The binder covers a mixed surface on a bacterial DUF2442 domain-containing protein: an exposed strand edge carrying an aspartate, flanked by loops and short helices rich in aromatic and aliphatic side chains. All structures and outcomes here are computed rather than measured, with effects on binding inferred from how well the modelled interfaces rate.

The target sequence is MNPRVKAVKPNPDYTITLVFTNGEVKRFDVKPYLHVGIFRQLKDKSIFNSVKPFLGSVQWEHGQDFCPDTLYMDSVPEAA

The starting design, a 70-residue minibinder, is GKYIAITLELEIDGKKQLVRVDVDISGYDDSKLTPENFLNYITKFEEQPDKIIPLSLEQAKKVYEKMFGQ

Here is the predicted structure of the unmutated complex.
């Protein structure tokens, strides 16, 4: 079972920085999803910046979410 | 693949439950997506394969309305 998200920070470039339960810090790129349905709302920075940890993943204001495994597998490590 | 999710309240077996619904958007084409075929794009909430909760067509339409509706 992949690690789960315990903290999230939105970045100005439409990426999010994730801290996982195993201590890894990774960055996930949201840009490829901004054209899809309700995720279009995330282009608004006030909405994008509303992201918070939620049930092992993240959630934005209107219910936009990701599978926790997607976040772990598709994020890139932050430089140490 | 590419997957997004939404979390919403669904009625399952007569009880309201908060459910994360995963959707495969790898082949997303807005012109081909309908409420009826949306069920084919839903993947499962995966903690265990034997814990998969199958969605009815009605439930799938509710997810569609939330994710893509007005």
């Amino acid at each position: 079972m992949n690690p789960r998200v315990k903290a999230v920070k939105p970045n100005p470039d439409y990426t999010i920085t994730l801290v996982f339960t195993n201590g890894e810090v990774k960055r996930f790129d949201v840009k490829p999803y901004l054209h899809v349905g309700i995720f279009r709302q995330l282009k608004d920075k006030s909405i994008f910046n509303s992201v918070k940890p939620f049930l092992g993943s993240v959630q934005w204001e209107h219910g936009q979410d990701f599978c926790p495994d997607t976040l772990y597998m598709d994020s890139v490590p932050e430089a140490a | 693949g590419k997957y997004i999710a939404i979390t919403l309240e669904l009625e399952i077996d007569g009880k309201k439950q908060l459910v994360r619904v995963d959707v495969d958007i790898s082949g997303y084409d807005d012109s081909k997506l309908t409420p009826e075929n949306f069920l084919n794009y839903i993947t499962k909430f995966e903690e265990q394969p034997d814990k998969i909760i199958p969605l009815s067509l009605e439930q799938a339409k509710k997810v569609y309305e939330k994710m893509f509706g007005q």

The binder's first strand pairs with the target's edge through a backbone hydrogen bond from A5 to target D65, and R20, on the second strand, forms a salt bridge with that aspartate. Binder I4, I25, Y28 and F68 gather around the target's stretch from Y33 to F39. Each round is compared with the parent, the best design up to that point.

The first round, K2I/A5I/L18V/F68Y, ranks lower than the starting design. The variant cannot be placed on the target with confidence, so its contacts are unknown. In the parent, A5 lies against target D65 and F66, where a branched isoleucine may fit poorly, though any of the edits could be responsible.

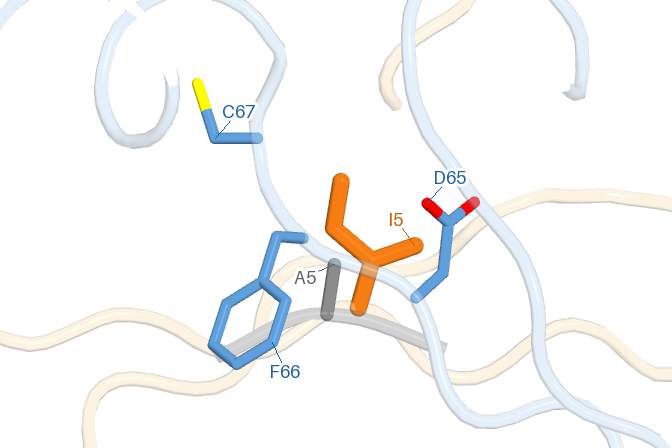
Binder edit A5I beside target D65, F66 and C67, with the old side chain gray, the new one orange and target residues blue. Here and below, any dashes link polar atoms that lie close in one sampled model; some don't hold up in repeat predictions, and the text doesn't count them.

S26T/D30E/E47L/L57K is predicted to improve binding and becomes the parent. D30 only grazes target R40, whereas glutamate, one methylene longer, forms a salt bridge with it. The other new side chains make no lasting target contact. Binder T7 also gains a backbone hydrogen bond to target G63, while Y28 slips off target H35. The salt bridge is a plausible contributor, but it is not tested alone.

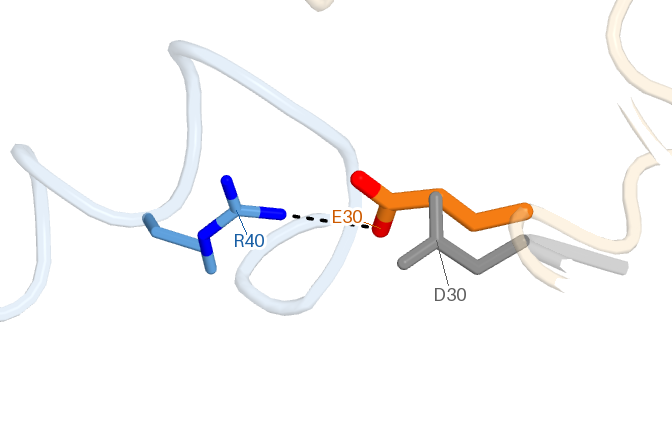
Binder edit D30E with target R40.

With Y3W/R20Q/I25M/Y28I, the design is predicted to bind far more weakly. R20 pairs with target D65, hydrogen-bonds to the backbone of target F54 and L55, and rests against P68. The shorter, neutral glutamine keeps only a hydrogen bond and contact with D65. M25 and I28 largely give up the hold on target Y33 and V36, and the new contact of W3 with target T70 apparently cannot compensate.

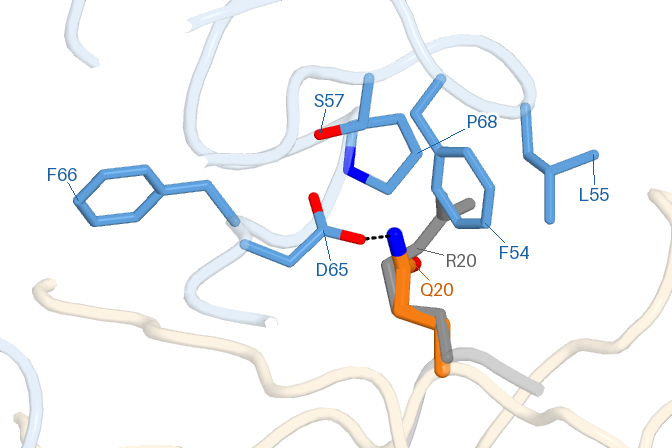
Binder edit R20Q among target F54, L55, S57, D65, F66 and P68.

F45G/I52T/K62I ranks higher and is carried forward. None of these positions touches the target consistently, before or after. Elsewhere, binder K2 settles against target P32 and Y28 regains target H35. A small adjustment of the binder's fold or seating could be at work, but the contacts offer no direct explanation.

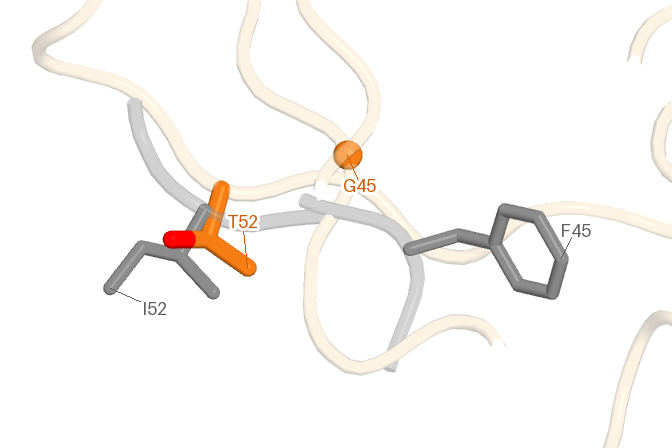
Binder edits F45G and I52T, with no target residue near enough to draw.

Next, G1H/I4M/A5Y is predicted to destabilize the complex severely. M4 adds target V36 to its neighbours, and Y5 keeps the strand pairing while spreading onto target C67 and P68. However, binder K2 loses target P32, including a hydrogen bond to its backbone, and T7 loses target F54. The added bulk may shift the strand, sacrificing contacts at both ends.

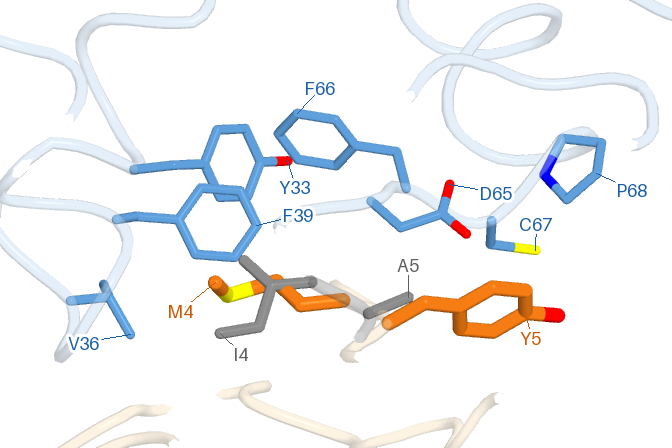
Binder edits A5Y and I4M with target Y33, V36, F39, D65, F66, C67 and P68.

R20W/M67Q/F68L ranks far below the parent, and no reliable binding mode emerges. Tryptophan cannot supply the charge that R20 offers target D65, and leucine removes the ring that covers target V36 and G37. Either could matter, as could the replacement of binder M67, whose backbone bonds to target I38.

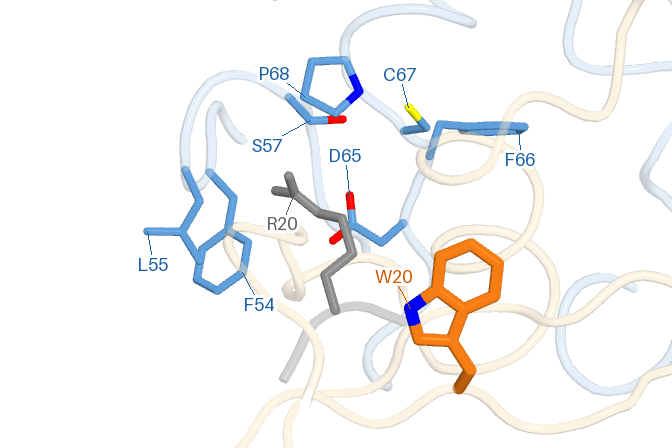
Binder edit R20W, laid onto the parent's pose, with target F54, L55, S57, D65, F66, C67 and P68.

A5V/R20E/K66R/M67I is predicted to impair binding greatly. E20 puts a negative charge close to target D65, turning an attraction into a likely repulsion. V5 and I67 preserve their backbone hydrogen bonds, and R66 adds one to the backbone of target H62, but binder K2 and I6 lose target P32 and G63. The charge reversal is the most obvious suspect.

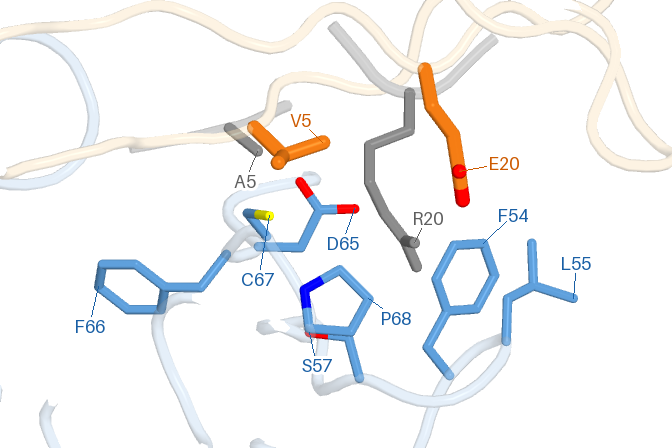
Binder edits A5V and R20E with target F54, L55, S57, D65, F66, C67 and P68.

For Y3D/R20Q/Y28F/E30L, predicted binding is much weaker, and the binder's placement is uncertain. The edits remove the charged side chains that pair with target D65 and R40, and introduce an aspartate into the first strand, where it is generally unfavorable. Their separate costs cannot be resolved.

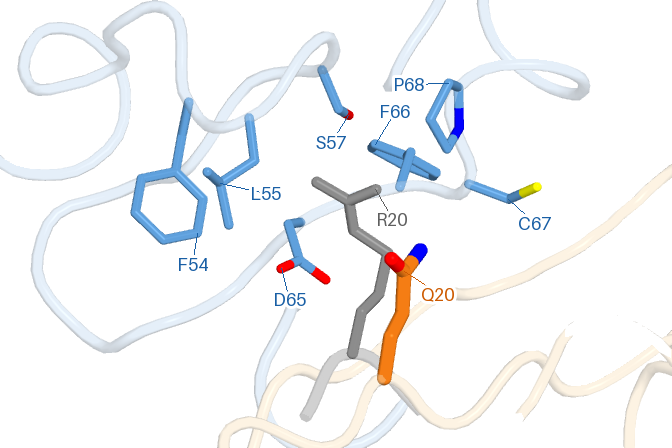
Binder edit R20Q near target F54, L55, S57, D65, F66, C67 and P68.

G1R/I4L/I6R ranks lower than the parent. L4 extends to target V36 and F66 while keeping Y33 and F39, and R6 reaches target I38 and hydrogen-bonds to the backbone of H62. R1, like the glycine, only brushes target D74. The visible loss is binder K2's hold on target P32, so the contacts explain little, but a busier interface is evidently no guarantee of a higher rank.

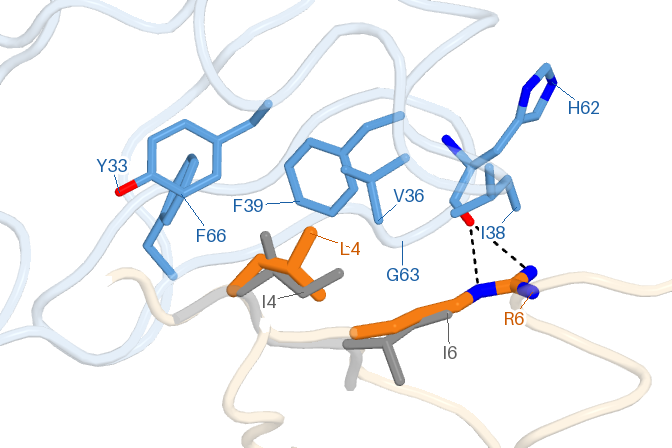
Binder edits I4L and I6R with target Y33, V36, I38, F39, H62, G63 and F66.

A large destabilization of the complex is predicted for Y3Q/Y28F/M67K. Without the tyrosine hydroxyl, F28 retains target V36 but not H35. K67 keeps the backbone bond to target I38 and now leans against that residue, while Q3 remains peripheral. Binder K2 and R20 lose hydrogen bonds to target P32 and F54, and I6 leaves target G63, suggesting a disturbance well beyond the edited sites.

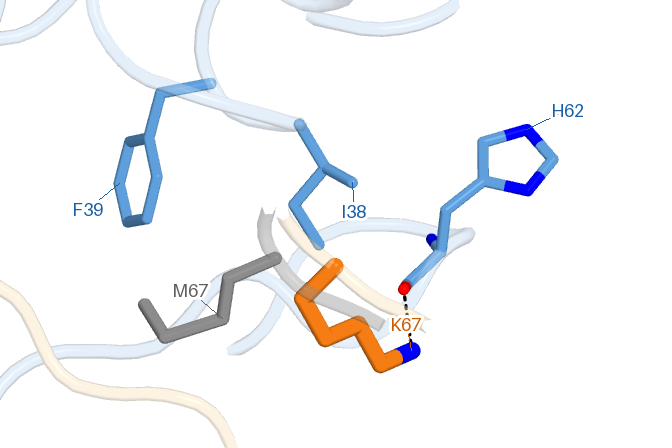
Binder edit M67K with target I38, F39 and H62.

D22G/D50G/I53V is predicted to bind more tightly and takes over as the parent. D22 lies against target C67, which glycine scarcely reaches, and the other positions stay clear of the target. Removing a carboxylate from beside a largely nonpolar cysteine might spare the cost of shedding its water, although the loop edits could equally be responsible.

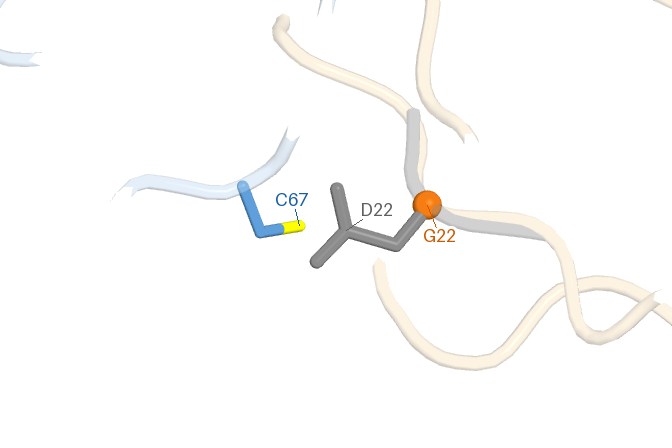
Binder edit D22G beside target C67.

Y28G/E30P/P54K/M67Y ranks much lower. Glycine gives up the tyrosine's contacts with target H35 and V36, and although P30 meets V36, the salt bridge to target R40 is gone. Y67 keeps the backbone bond to target I38, and K54 stays off the interface. Stripping both aromatic surface and charge from one binder loop probably accounts for some of the drop.

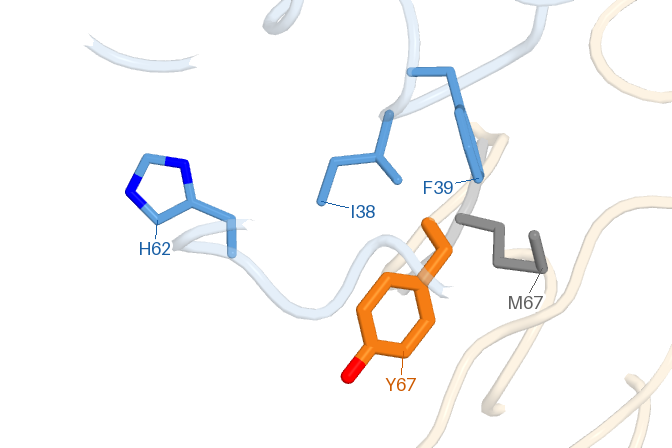
Binder edit M67Y with target I38, F39 and H62.

The prediction for K2L/I6L/L18Y/F68Y is a severe impairment of binding. L2 still touches target Y33 but loses the contact and hydrogen bond with P32. Y68 keeps target G37 and lets go of V36, perhaps because a hydroxyl suits that nonpolar patch poorly. L6 meets target G63 as isoleucine does, and Y18 finds no lasting partner.

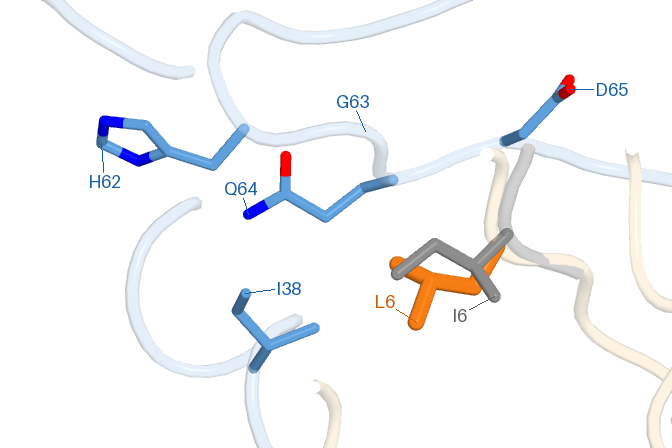
Binder edit I6L with target I38, H62, G63, Q64 and D65.

Y3H/A5S/I25T/K44E also falls far in the ranking. S5 adds hydrogen bonds to target D65 and the backbone of F66, but loses alanine's close packing with F66. The smaller, polar T25 leaves target Y33 and hardly reaches V36, while H3 and E44 contribute little contact. The new hydrogen bonds may merely replace ones to water, leaving the lost nonpolar packing unpaid for.

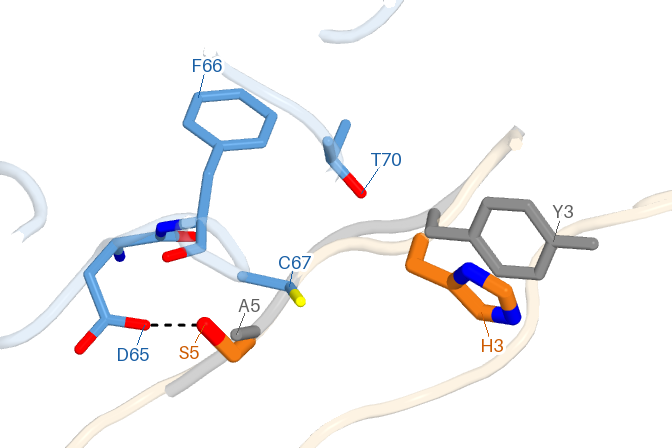
Binder edits A5S and Y3H with target D65, F66, C67 and T70.

I4D/A5I/K66Y is predicted to weaken binding drastically, and the model finds no convincing placement for it. In the parent, I4 sits against target Y33 and F39. An aspartate there would press a charge against aromatic rings, next to a position 5 that is again enlarged.

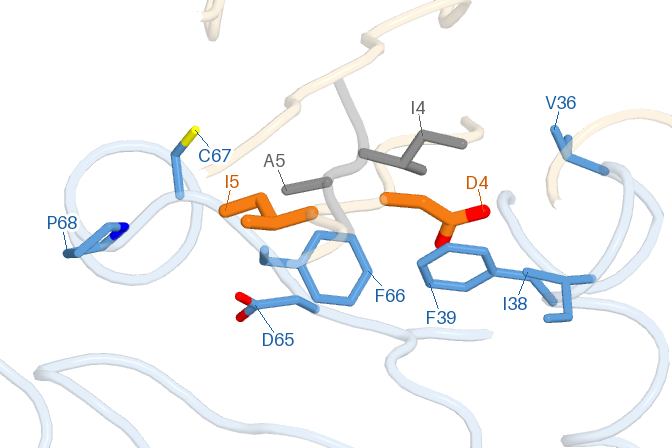
Binder edits A5I and I4D, laid onto the parent's pose, with target V36, I38, F39, D65, F66, C67 and P68.

With I4L/R20Y/E30A, the complex is predicted to be far less stable. Y20 touches target D65 and hydrogen-bonds to the backbone of target F66 and C67, but has neither arginine's salt bridge nor its bonds to target F54 and L55. A30 cannot pair with target R40. L4 again picks up target V36, which seems small recompense for the lost charge pairs.

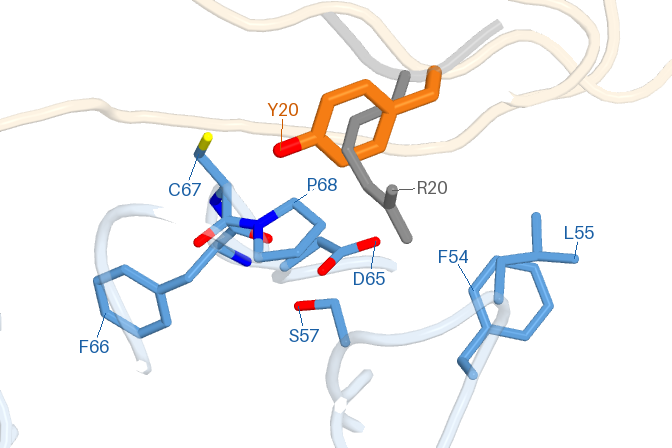
Binder edit R20Y with target F54, L55, S57, D65, F66, C67 and P68.

K2E/E30R/K66P/M67L ranks far lower, with no dependable position on the target. R30 would set a positive charge against target R40, and E2 cannot donate a side-chain hydrogen bond to the carbonyl of target P32. Proline at binder position 66 may also distort the helix that presents residue 67 to target I38.

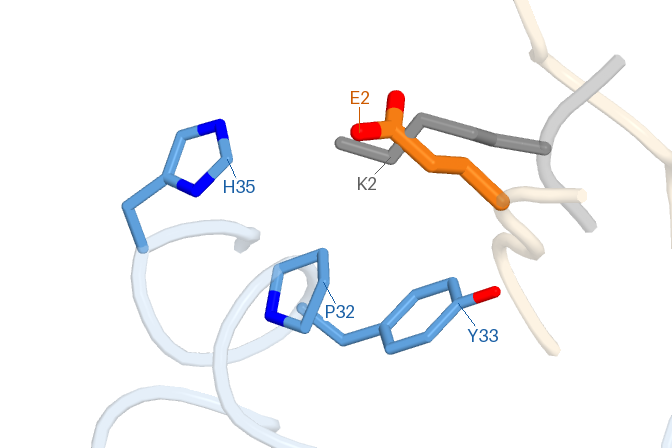
Binder edit K2E, laid onto the parent's pose, with target P32, Y33 and H35.

The best design overall combines S26T/D30E/E47L/L57K, F45G/I52T/K62I and D22G/D50G/I53V. It ranks far above the starting design, and its interface is predicted with confidence.

Its sequence is GKYIAITLELEIDGKKQLVRVGVDITGYDESKLTPENFLNYITKGELQPGKTVPLSKEQAKIVYEKMFGQ

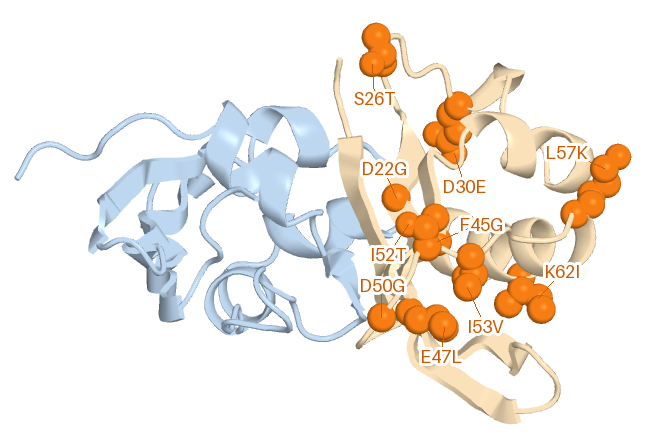
The whole final complex, with the target pale blue, the binder pale orange and side chains that differ from the start as orange spheres.

Since the edits always come in groups, the preferences of single positions are inferences. The predictions favor a binder strand that pairs with target G63 and D65, with a small, nonpolar alanine at position 5 and a threonine at 7 that hydrogen-bonds to D65. They favor arginine at 20, whose length and charge serve both target D65 and the backbone of F54 and L55, along with glutamate at 30 facing target R40 and lysine at 2 reaching target P32.

Over the target's Y33 to F39 stretch, the favored binder side chains are isoleucines at 4 and 25, tyrosine at 28 and phenylalanine at 68. Methionine is preferred at 67, even though other residues can keep its backbone bond to target I38. The predictions argue against like charges opposite target D65 or R40, larger side chains at binder position 5, and polar replacements on the hydrophobic patch. Every gain keeps the starting design's central contacts and changes the rim of the interface or positions away from it.